Editing a nanobody against a NIL domain-containing protein

The target was a NIL domain-containing protein from Leptolyngbyaceae: MTFQVASMKHSIRIQIPQALHQEPIIYQLITDYHLVVNIKAAILDQKASGGGWFDLTLDGDSSQIRTALEYLSRVGVEIWNGSLSSQL

The starting nanobody, numbered sequentially rather than by an antibody scheme, was: QVQLAETGGGLVQPGGARTLSCAASESDGLILQMGWYRQAPGKPRELVAEIGSGGRARYGDSLKGRFTISRDNAANTVNLQMNNLAPEDTALYYCNAVIFNDIGIQNYWGQGTQVTVSS

This is the structural model for those sequences.
């Protein structure tokens, strides 16, 4: 049997805005979208109550990753693909 | 794959305004974000603005609130309204799209549209 089940592993950088500070974004990626999420790095915005950015690895089905990315975009989470993002 | 077509560049007087537009060709991918970058001669490419499918916008630090990005998800189009233009805004403006597709999360770029602010 093949062990490959349309699984994809992607490194992304996200920024969770302050308005979503109390929303369980990472928890929902795991529980609602069934992803294995590794937090490689995180920086909180300059305030204790602010948002922050996270460098994540997402591992899961291609369709689950697509649905999770649609969710992140819909709620206003910024998604960066790394090399040509806002930090050129 | 996806192609990005910029329009709206050209010559403009100082203090003037311009709207840039970029349309993404139809594709099977999910467009996560669209945005604008610019590059002046001898300078690195810099972020101007980016916007997600939900309408959240982020701007480069040097814009001083003069630029506004908007997005039409049905048309896969992003617009950049530029006001109070100055010679320092002269640059090649590139459209960017961040798309999730069968190879993963990919960046796509337009060919750029020149904006020249006469002094």
């Amino acid at each position: 049997m093949t062990f490959q089940v349309a699984s994809m592993k992607h490194s992304i950088r996200i920024q969770i805005p302050q308005a979503l500070h109390q929303e369980p974004i990472i928890y929902q990626l795991i529980t609602d979208y069934h992803l294995v999420v590794n937090i490689k790095a995180a920086i909180l915005d300059q305030k204790a109550s602010g948002g922050g950015w996270f460098d994540l690895t997402l591992d899961g089905d291609s369709s689950q990753i697509r649905t999770a990315l649609e969710y992140l975009s819909r709620v206003g989470v910024e998604i960066w693909n790394g090399s040509l993002s806002s930090q050129l | 794959q996806v192609q990005l077509a910029e329009t709206g560049g050209g010559l403009v007087q100082p203090g003037g305004a311009r709207t840039l537009s970029c349309a993404a060709s139809e594709s099977d991918g999910l467009i996560l974000q669209m945005g604008w970058y610019r590059q002046a001669p001898g300078k690195p490419r810099e972020l101007v603005a980016e916007i997600g499918s939900g309408g959240r916008a982020r701007y480069g630090d040097s814009l001083k609130g003069r630029f506004t990005i908007s997005r039409d998800n049905a048309a896969n189009t992003v617009n950049l309204q530029m006001n109070n233009l100055a010679p320092e805004d002269t640059a090649l403006y590139y459209c960017n799209a961040v798309i999730f597709n069968d190879i993963g999360i990919q960046n796509y770029w337009g060919q750029g549209t020149q904006v020249t602010v006469s002094s």

Every structure and binding outcome here was computed, not measured.

Step 1 made L30I and L32A in CDR1 and G104L in CDR3. Leu30 lay against the target's helical Arg66, Leu69 and Glu70, Leu32 met its Leu69, Ser73 and Ile79, and Gly104 grazed its Met8 and His10. Predicted affinity decreased relative to the starting design. The variant could not be placed reliably, though alanine would plausibly cover less of that hydrophobic surface than leucine.

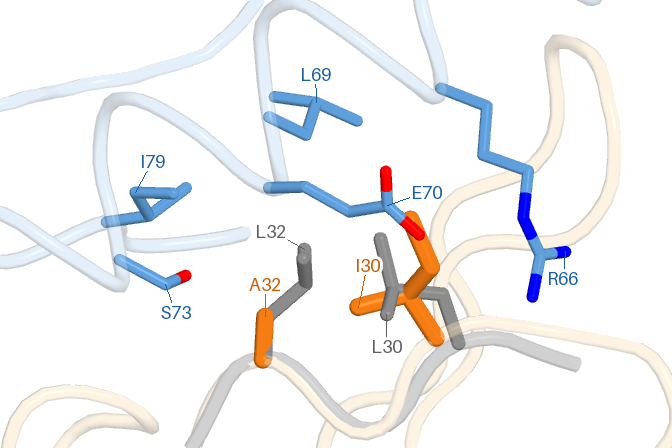
L30I and L32A overlaid on the earlier pose, with old side chains gray, new ones orange and target residues, including Leu69 and Ile79, blue. Throughout, dashed lines are the polar contacts of just the one model drawn; the text counts only contacts that most of the models share.

Step 2 combined L30H, Q33Y and, in CDR2, S53Q. Leu30 rested on the target helix, while Gln33 skimmed target residues Val77 to Trp80 and Ser53 skimmed target Ser73 and Arg74. These edits weakened predicted binding. No dependable pose emerged to explain why.

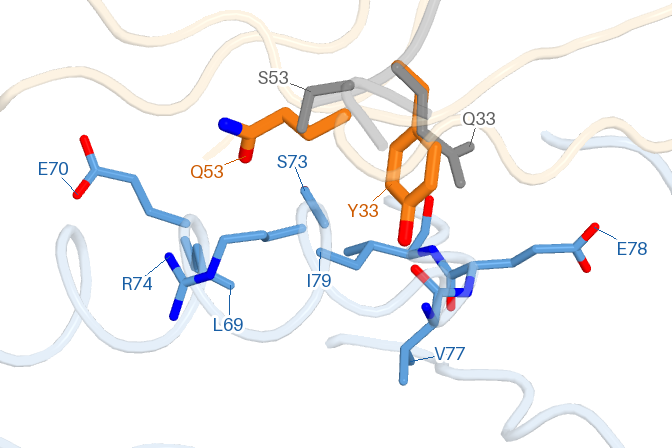
Q33Y and S53Q overlaid on the earlier pose, near target Ser73, Arg74 and Ile79.

Step 3 tried L30V, S53D and R56D. Leu30 and Ser53 faced the target helix, and Arg56 in CDR2 touched target Pro17 and Gly76. The variant behaved as an equivalent binder in the prediction and was not kept. In a shifted pose, Asp53 hydrogen-bonded to target Ser73, but Val30 lost target Arg66 and Asp56 sat beside the like-charged target Glu78. Gains and losses may have cancelled.

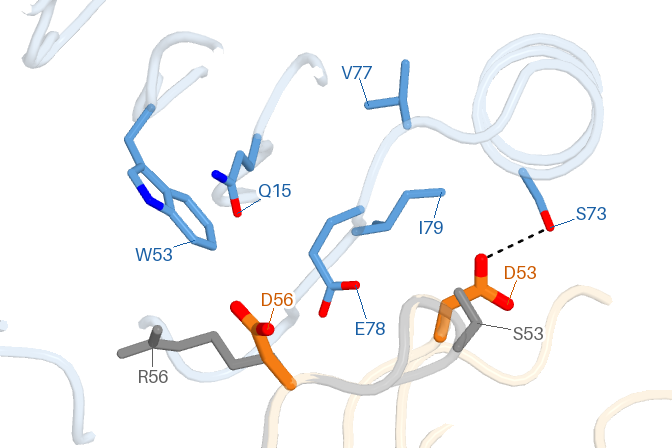
R56D and S53D near target Ser73 and Glu78, with the old binder overlaid on the new pose.

Step 4 introduced R58M, F100V and G104D. Arg58 in CDR2 contacted target Glu78 and Trp80, Phe100 in CDR3 nestled among target His10, Ile65, Arg66 and Leu69, and Gly104 was peripheral. The modelled complex was about as tight as before, so the starting design stayed. Val100 hardly reached the helix, Met58 moved to target Pro17, and Asp104 found no lasting partner. New contacts in the shifted pose, including a hydrogen bond from Gln33 to the target's Ile79 backbone, perhaps compensated.

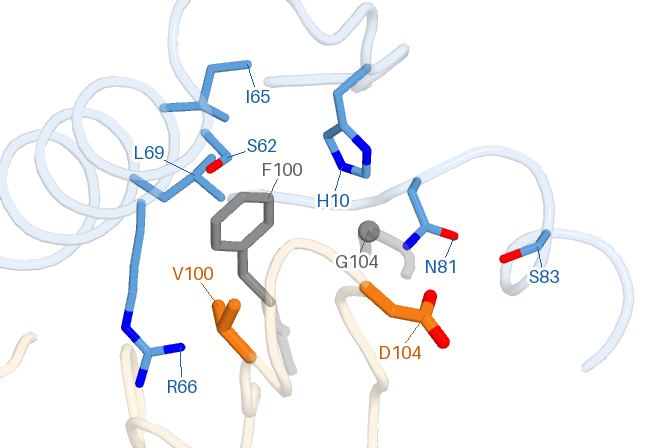
F100V and G104D near target His10, Arg66 and Leu69.

Step 5 made D28R, D102H and I105H. The backbone of Asp28 in CDR1 bonded to target Arg66. In CDR3, Asp102 had no regular partner, while Ile105 touched target Ile12, Leu69 and Asn81. These edits appeared to leave predicted affinity lower. The pose was uncertain, but arginine near target Arg66 could have been repelled, and histidine is a more polar neighbour for target Ile12.

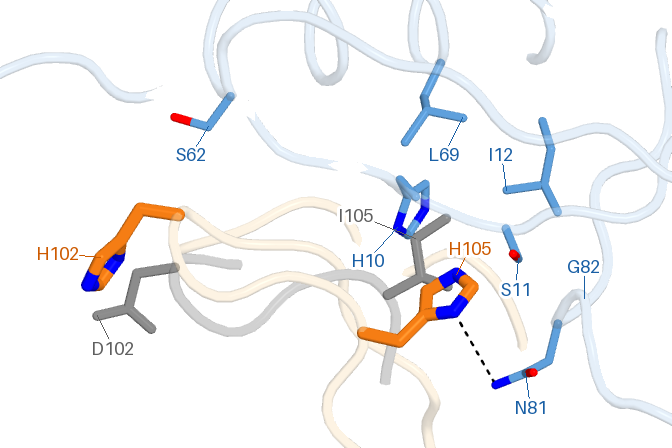
I105H and D102H near target Ile12, Ser62 and Asn81.

Step 6 was the single CDR3 edit V98F, at a valine that only brushed target Asn81. Predicted affinity increased, making this the best design so far. Phe98 reached Ile12, Trp80 and Asn81 on the target's strands, and the pose shifted to bring binder Gln33 against target Trp80. The ring probably filled space that valine was too short to occupy.

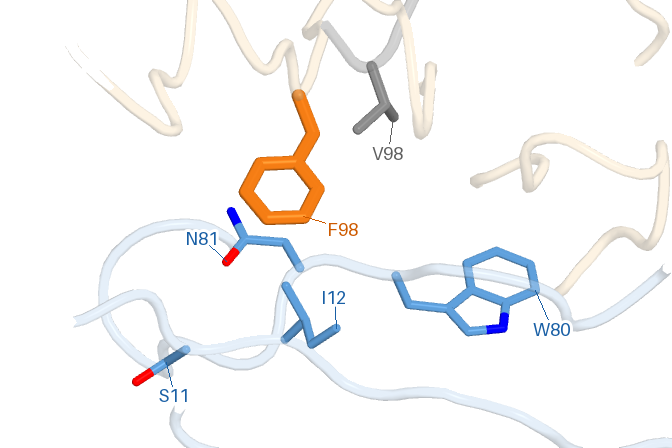
V98F near target Ile12, Trp80 and Asn81.

Step 7 added Q33L, E50W and F100T to that design. Gln33 and the CDR2 residue Glu50 leaned on target Trp80, Gln33 also bonded to the target's Asn81 backbone, and Phe100 covered target Ser62, Ile65, Arg66 and Leu69. The edits greatly weakened predicted binding. There was no trustworthy pose, but leucine cannot make glutamine's side-chain hydrogen bond, and threonine offers little hydrophobic surface.

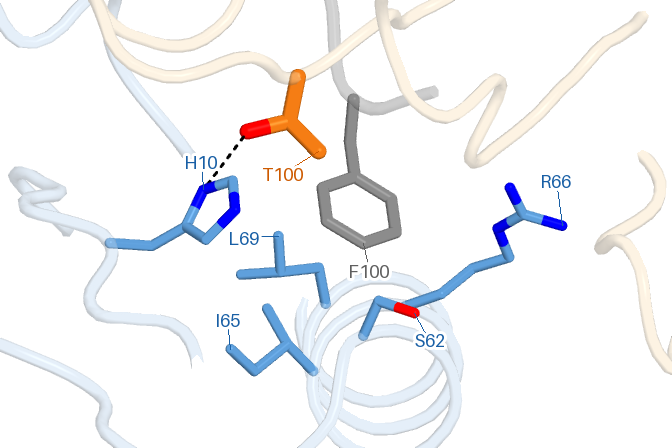
F100T near target Ile65, Arg66 and Leu69.

Step 8 tried Q33P, G52F and F100N. Gln33 and Phe100 held those same contacts, and Gly52 in CDR2 lay just within reach of target Glu78 to Trp80. The variant behaved as a severely compromised binder in the prediction. Its placement was unresolved. Proline could have distorted CDR1, and polar asparagine seemed a poor match for target Ile65 and Leu69.

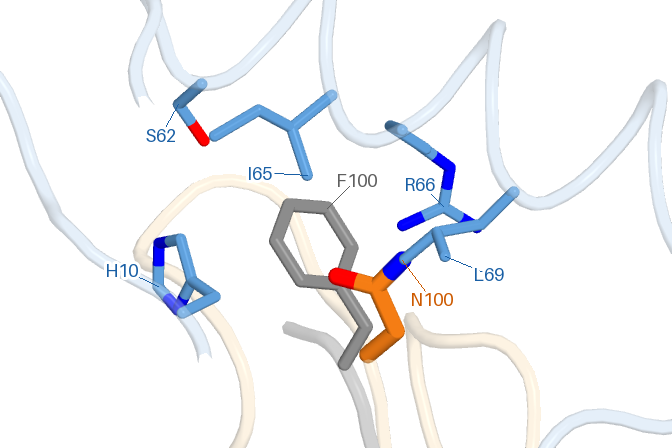
F100N overlaid on the earlier pose, near target Ile65, Arg66 and Leu69.

Step 9 combined G52N, S53T and I105L. Gly52 made only glancing contact, the Ser53 backbone bonded to target Glu78, and Ile105 now engaged target His10. With these edits the modelled complex was tighter, and all were carried forward. Asn52 met target Trp80, Thr53 hydrogen-bonded to target Ser73, and Leu105 spanned target His10 and Ile12. Binder Arg56 also gained a salt bridge to target Glu78, although backbone bonds to that glutamate were lost. Both loops may have fitted better, but no edit could be credited alone.

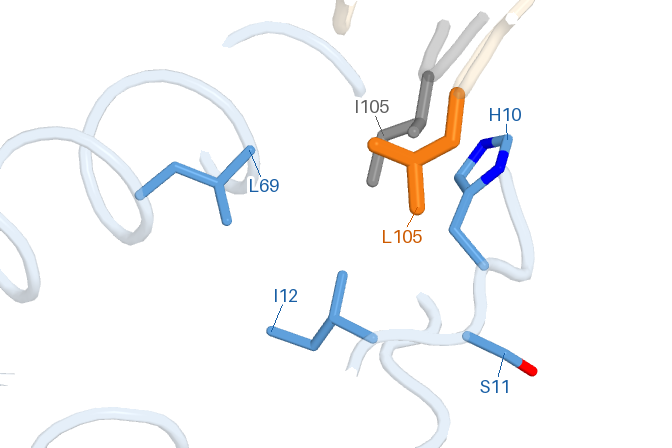
I105L near target His10 and Ile12.

Step 10 made G29F, F98V and F100W. Gly29 in CDR1 grazed target Arg66, Phe98 lay on target Trp80 and Asn81, and Phe100 sat between target His10 and the helix. The combination seemed to leave predicted affinity far lower. No pose was convincing. Undoing the helpful V98F was the obvious suspect, though the other edits could not be judged separately.

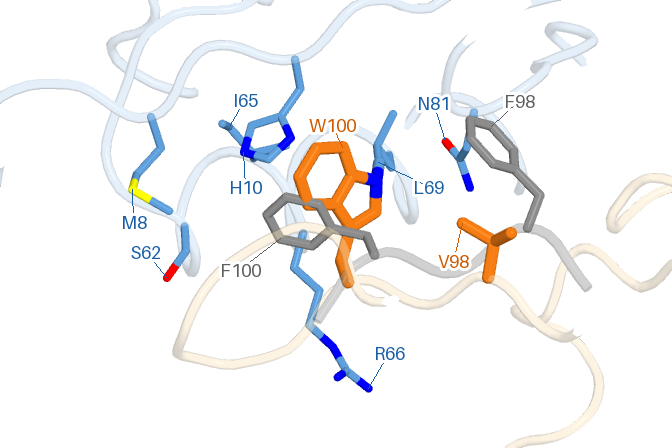
F100W and F98V near target His10, Leu69 and Asn81.

Step 11 introduced E50M, R56Y and L105H. Glu50 and Arg56 touched target Trp80, Arg56 paired with target Glu78, and Leu105 covered target His10 and Ile12. Predicted affinity decreased relative to the best design so far. The pose moved, putting Met50 on target Glu78 and Tyr56 on target Gly76, while His105 hydrogen-bonded to target His10 and Ser11. The new bonds apparently did not repay the lost salt bridge and packing around target Trp80.

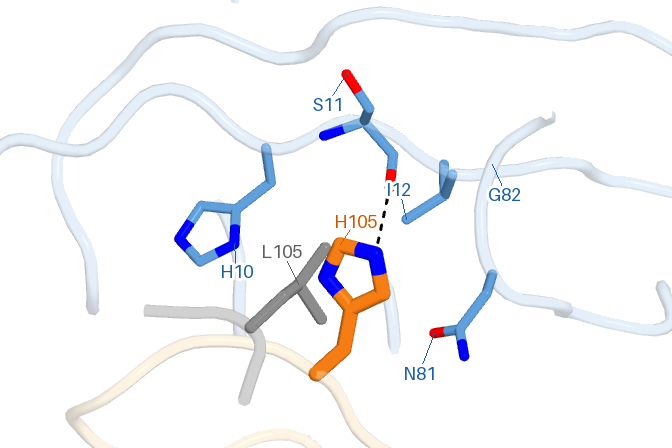
L105H near target His10, Ser11 and Ile12.

Step 12 tried G29T, A57K and G104N, one in each CDR. The old residues lightly touched the target at Arg66, at Trp80, and at Met8 and His10, respectively. The edits weakened computed binding. The replacements stayed just as marginal, so the cost may have been indirect: Asp28 lost its bond to target Arg66 and Leu105 left target Ile12, although Asp102 gained a salt bridge to that arginine.

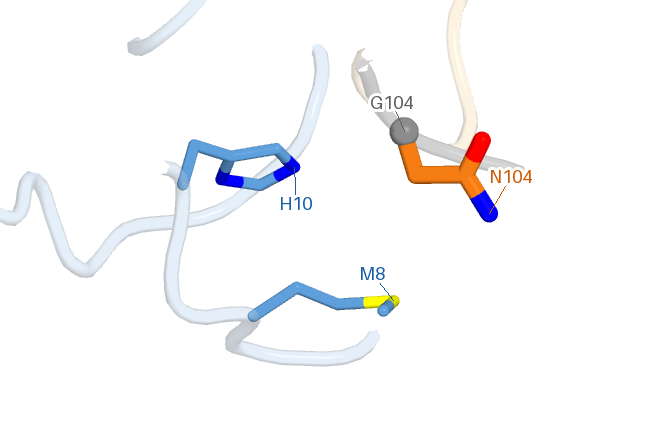
G104N near target Met8 and His10.

Step 13 combined L30V, E50M and N101A. Leu30 spanned target Arg66, Leu69 and Glu70, Glu50 touched target Trp80, and Asn101 in CDR3 brushed target Ser62. The variant was predicted to be a poorer binder. Val30 retained only target Arg66, Met50 drew back from target Trp80, and Ala101 remained peripheral. Thinner packing with nothing gained elsewhere was the likely cause.

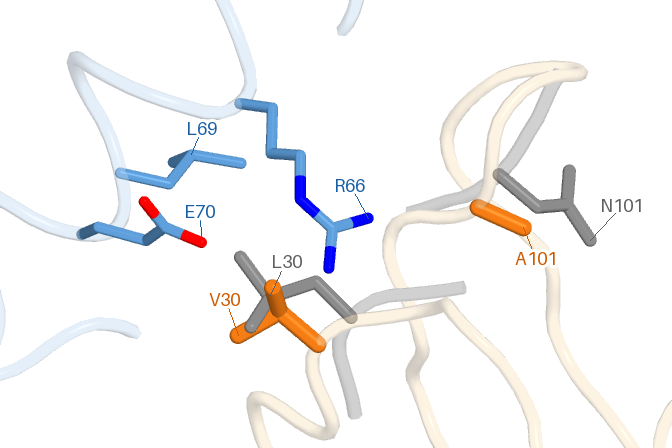
L30V and N101A with target Arg66, Leu69 and Glu70.

Step 14 made L30I, R58S and F98Y. Leu30 lay along the helix as before, Arg58 met target Trp80, and Phe98 met target Trp80 and Asn81. With these edits the modelled complex was weaker. Ser58 kept its contact, but Ile30 held only target Glu70 and Tyr98 only target Asn81. Isoleucine's earlier branching and tyrosine's hydroxyl may each have disturbed a close fit.

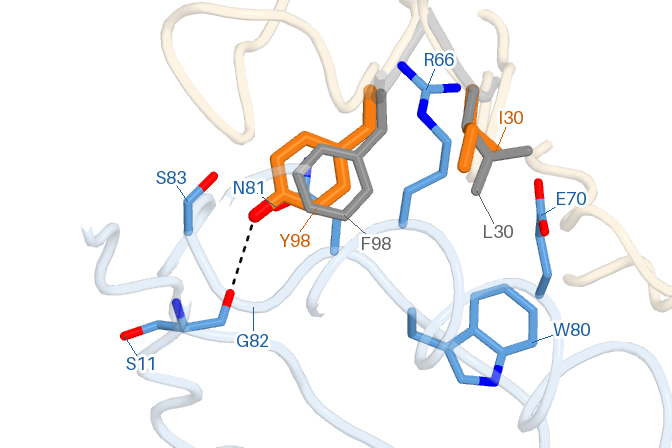
F98Y and L30I near target Glu70, Trp80 and Asn81.

Step 15 was N52K alone, at an asparagine resting on target Trp80. This appeared to leave predicted affinity lower. Lys52 lay against target Glu78 without forming a salt bridge, and binder Gln33 and Glu50 also lost target Trp80. The longer, charged side chain probably disrupted the cluster around that ring.

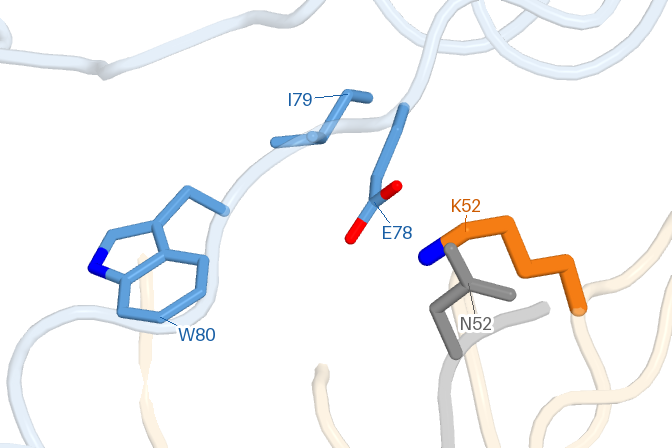
N52K near target Glu78, Ile79 and Trp80.

Step 16 introduced Q33R, R56Y and I103Y. Gln33 engaged target Trp80 and Asn81, Arg56 engaged target Glu78 and Trp80, and Ile103 in CDR3 grazed target Met8. Predicted affinity increased over the best design so far, and the edits were kept. In a shifted pose, Arg33 bonded to the target's Ile79 backbone, Tyr56 lay on its Val75 and Gly76, and Tyr103 had no consistent partner. Asn52 and Leu105 gained hydrogen bonds to target Ser73 and Asn81, respectively. These bonds may have favored the new seating. Since R56Y also appeared in step 11, its value probably depended on its companions.

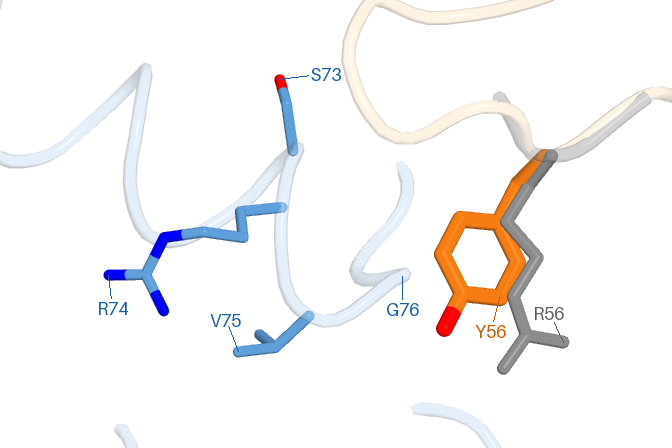
R56Y near target Val75 and Gly76, with the old binder overlaid on the new pose.

Step 17 tried R58K, F100W and D102G. Arg58 now only skimmed target Glu78 and Trp80, Phe100 contacted target His10, Ile65, Arg66 and Leu69, and Asp102 lacked a stable partner. The variant behaved as an improved binder in the prediction and was carried forward. Lys58 formed a salt bridge with target Glu78, Trp100 added target Met8 to the old contacts, and the Gly102 backbone bonded to target Ser62. The larger ring plausibly bridged strand and helix more fully, perhaps helped by glycine's flexibility. Unlike in step 10, binder Phe98 was present.

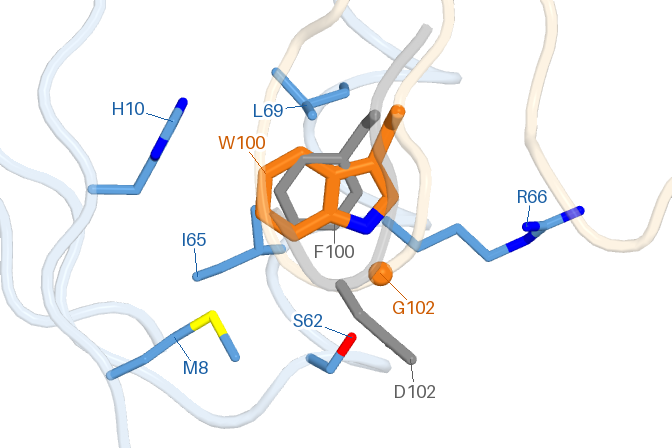
F100W and D102G near target Met8, His10, Ser62 and Leu69.

Step 18 made W100I alone, where the tryptophan touched target Met8, His10, Ile65, Arg66 and Leu69. The modelled complex was far weaker. Ile100 reached only target Arg66 and Leu69, and Gly102 lost its bond to target Ser62. In this pose, the site apparently needed a broad ring extending across to the strand.

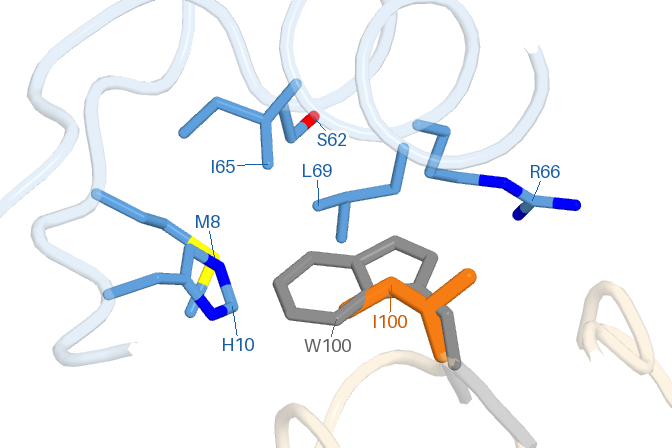
W100I near target Met8, His10, Arg66 and Leu69.

The best design overall came from step 17. It was predicted to bind far better than the start, with moderate confidence in its interface, and carried Q33R, G52N, S53T, R56Y, R58K, V98F, F100W, D102G, I103Y and I105L.

Its sequence was: QVQLAETGGGLVQPGGARTLSCAASESDGLILRMGWYRQAPGKPRELVAEINTGGYAKYGDSLKGRFTISRDNAANTVNLQMNNLAPEDTALYYCNAFIWNGYGLQNYWGQGTQVTVSS

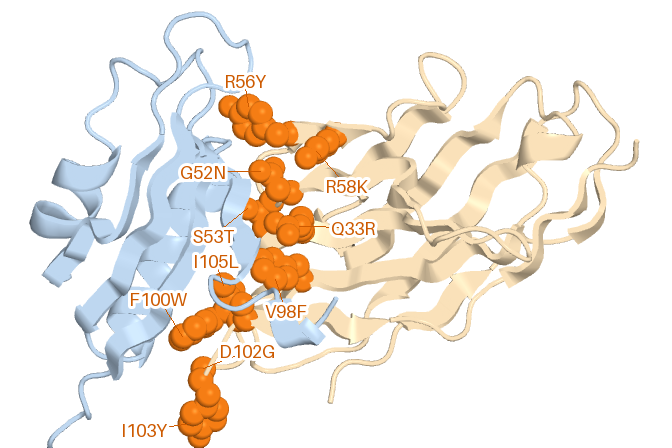
The final complex, with the target pale blue, the binder pale orange and side chains that differ from the start as orange spheres.

Against this target, the predictions most clearly favored aromatic anchors in CDR3: Phe98 against target Ile79 and Trp80, and Trp100 between the target's Met8 and His10 and its helical Ile65, Arg66 and Leu69. Single edits supported both. Leucines at binder positions 30 and 32 covered the helix around target Leu69, beside the backbone bond from Asp28 to target Arg66.

The other preferences rested mostly on grouped edits. The predictions favored hydrogen-bonding side chains at binder positions 33, 52 and 53, facing target Ile79 and Ser73, along with Tyr56 over target Val75 and Gly76 and a positive Lys58 beside target Glu78. Gly102 and Leu105 supplied backbone bonds to target Ser62 and Asn81. The predictions disfavored lysine at binder position 52 and combinations that replaced Phe98. Variants that replaced Leu30, shrank residue 100 or enlarged Gly104 at best broke even.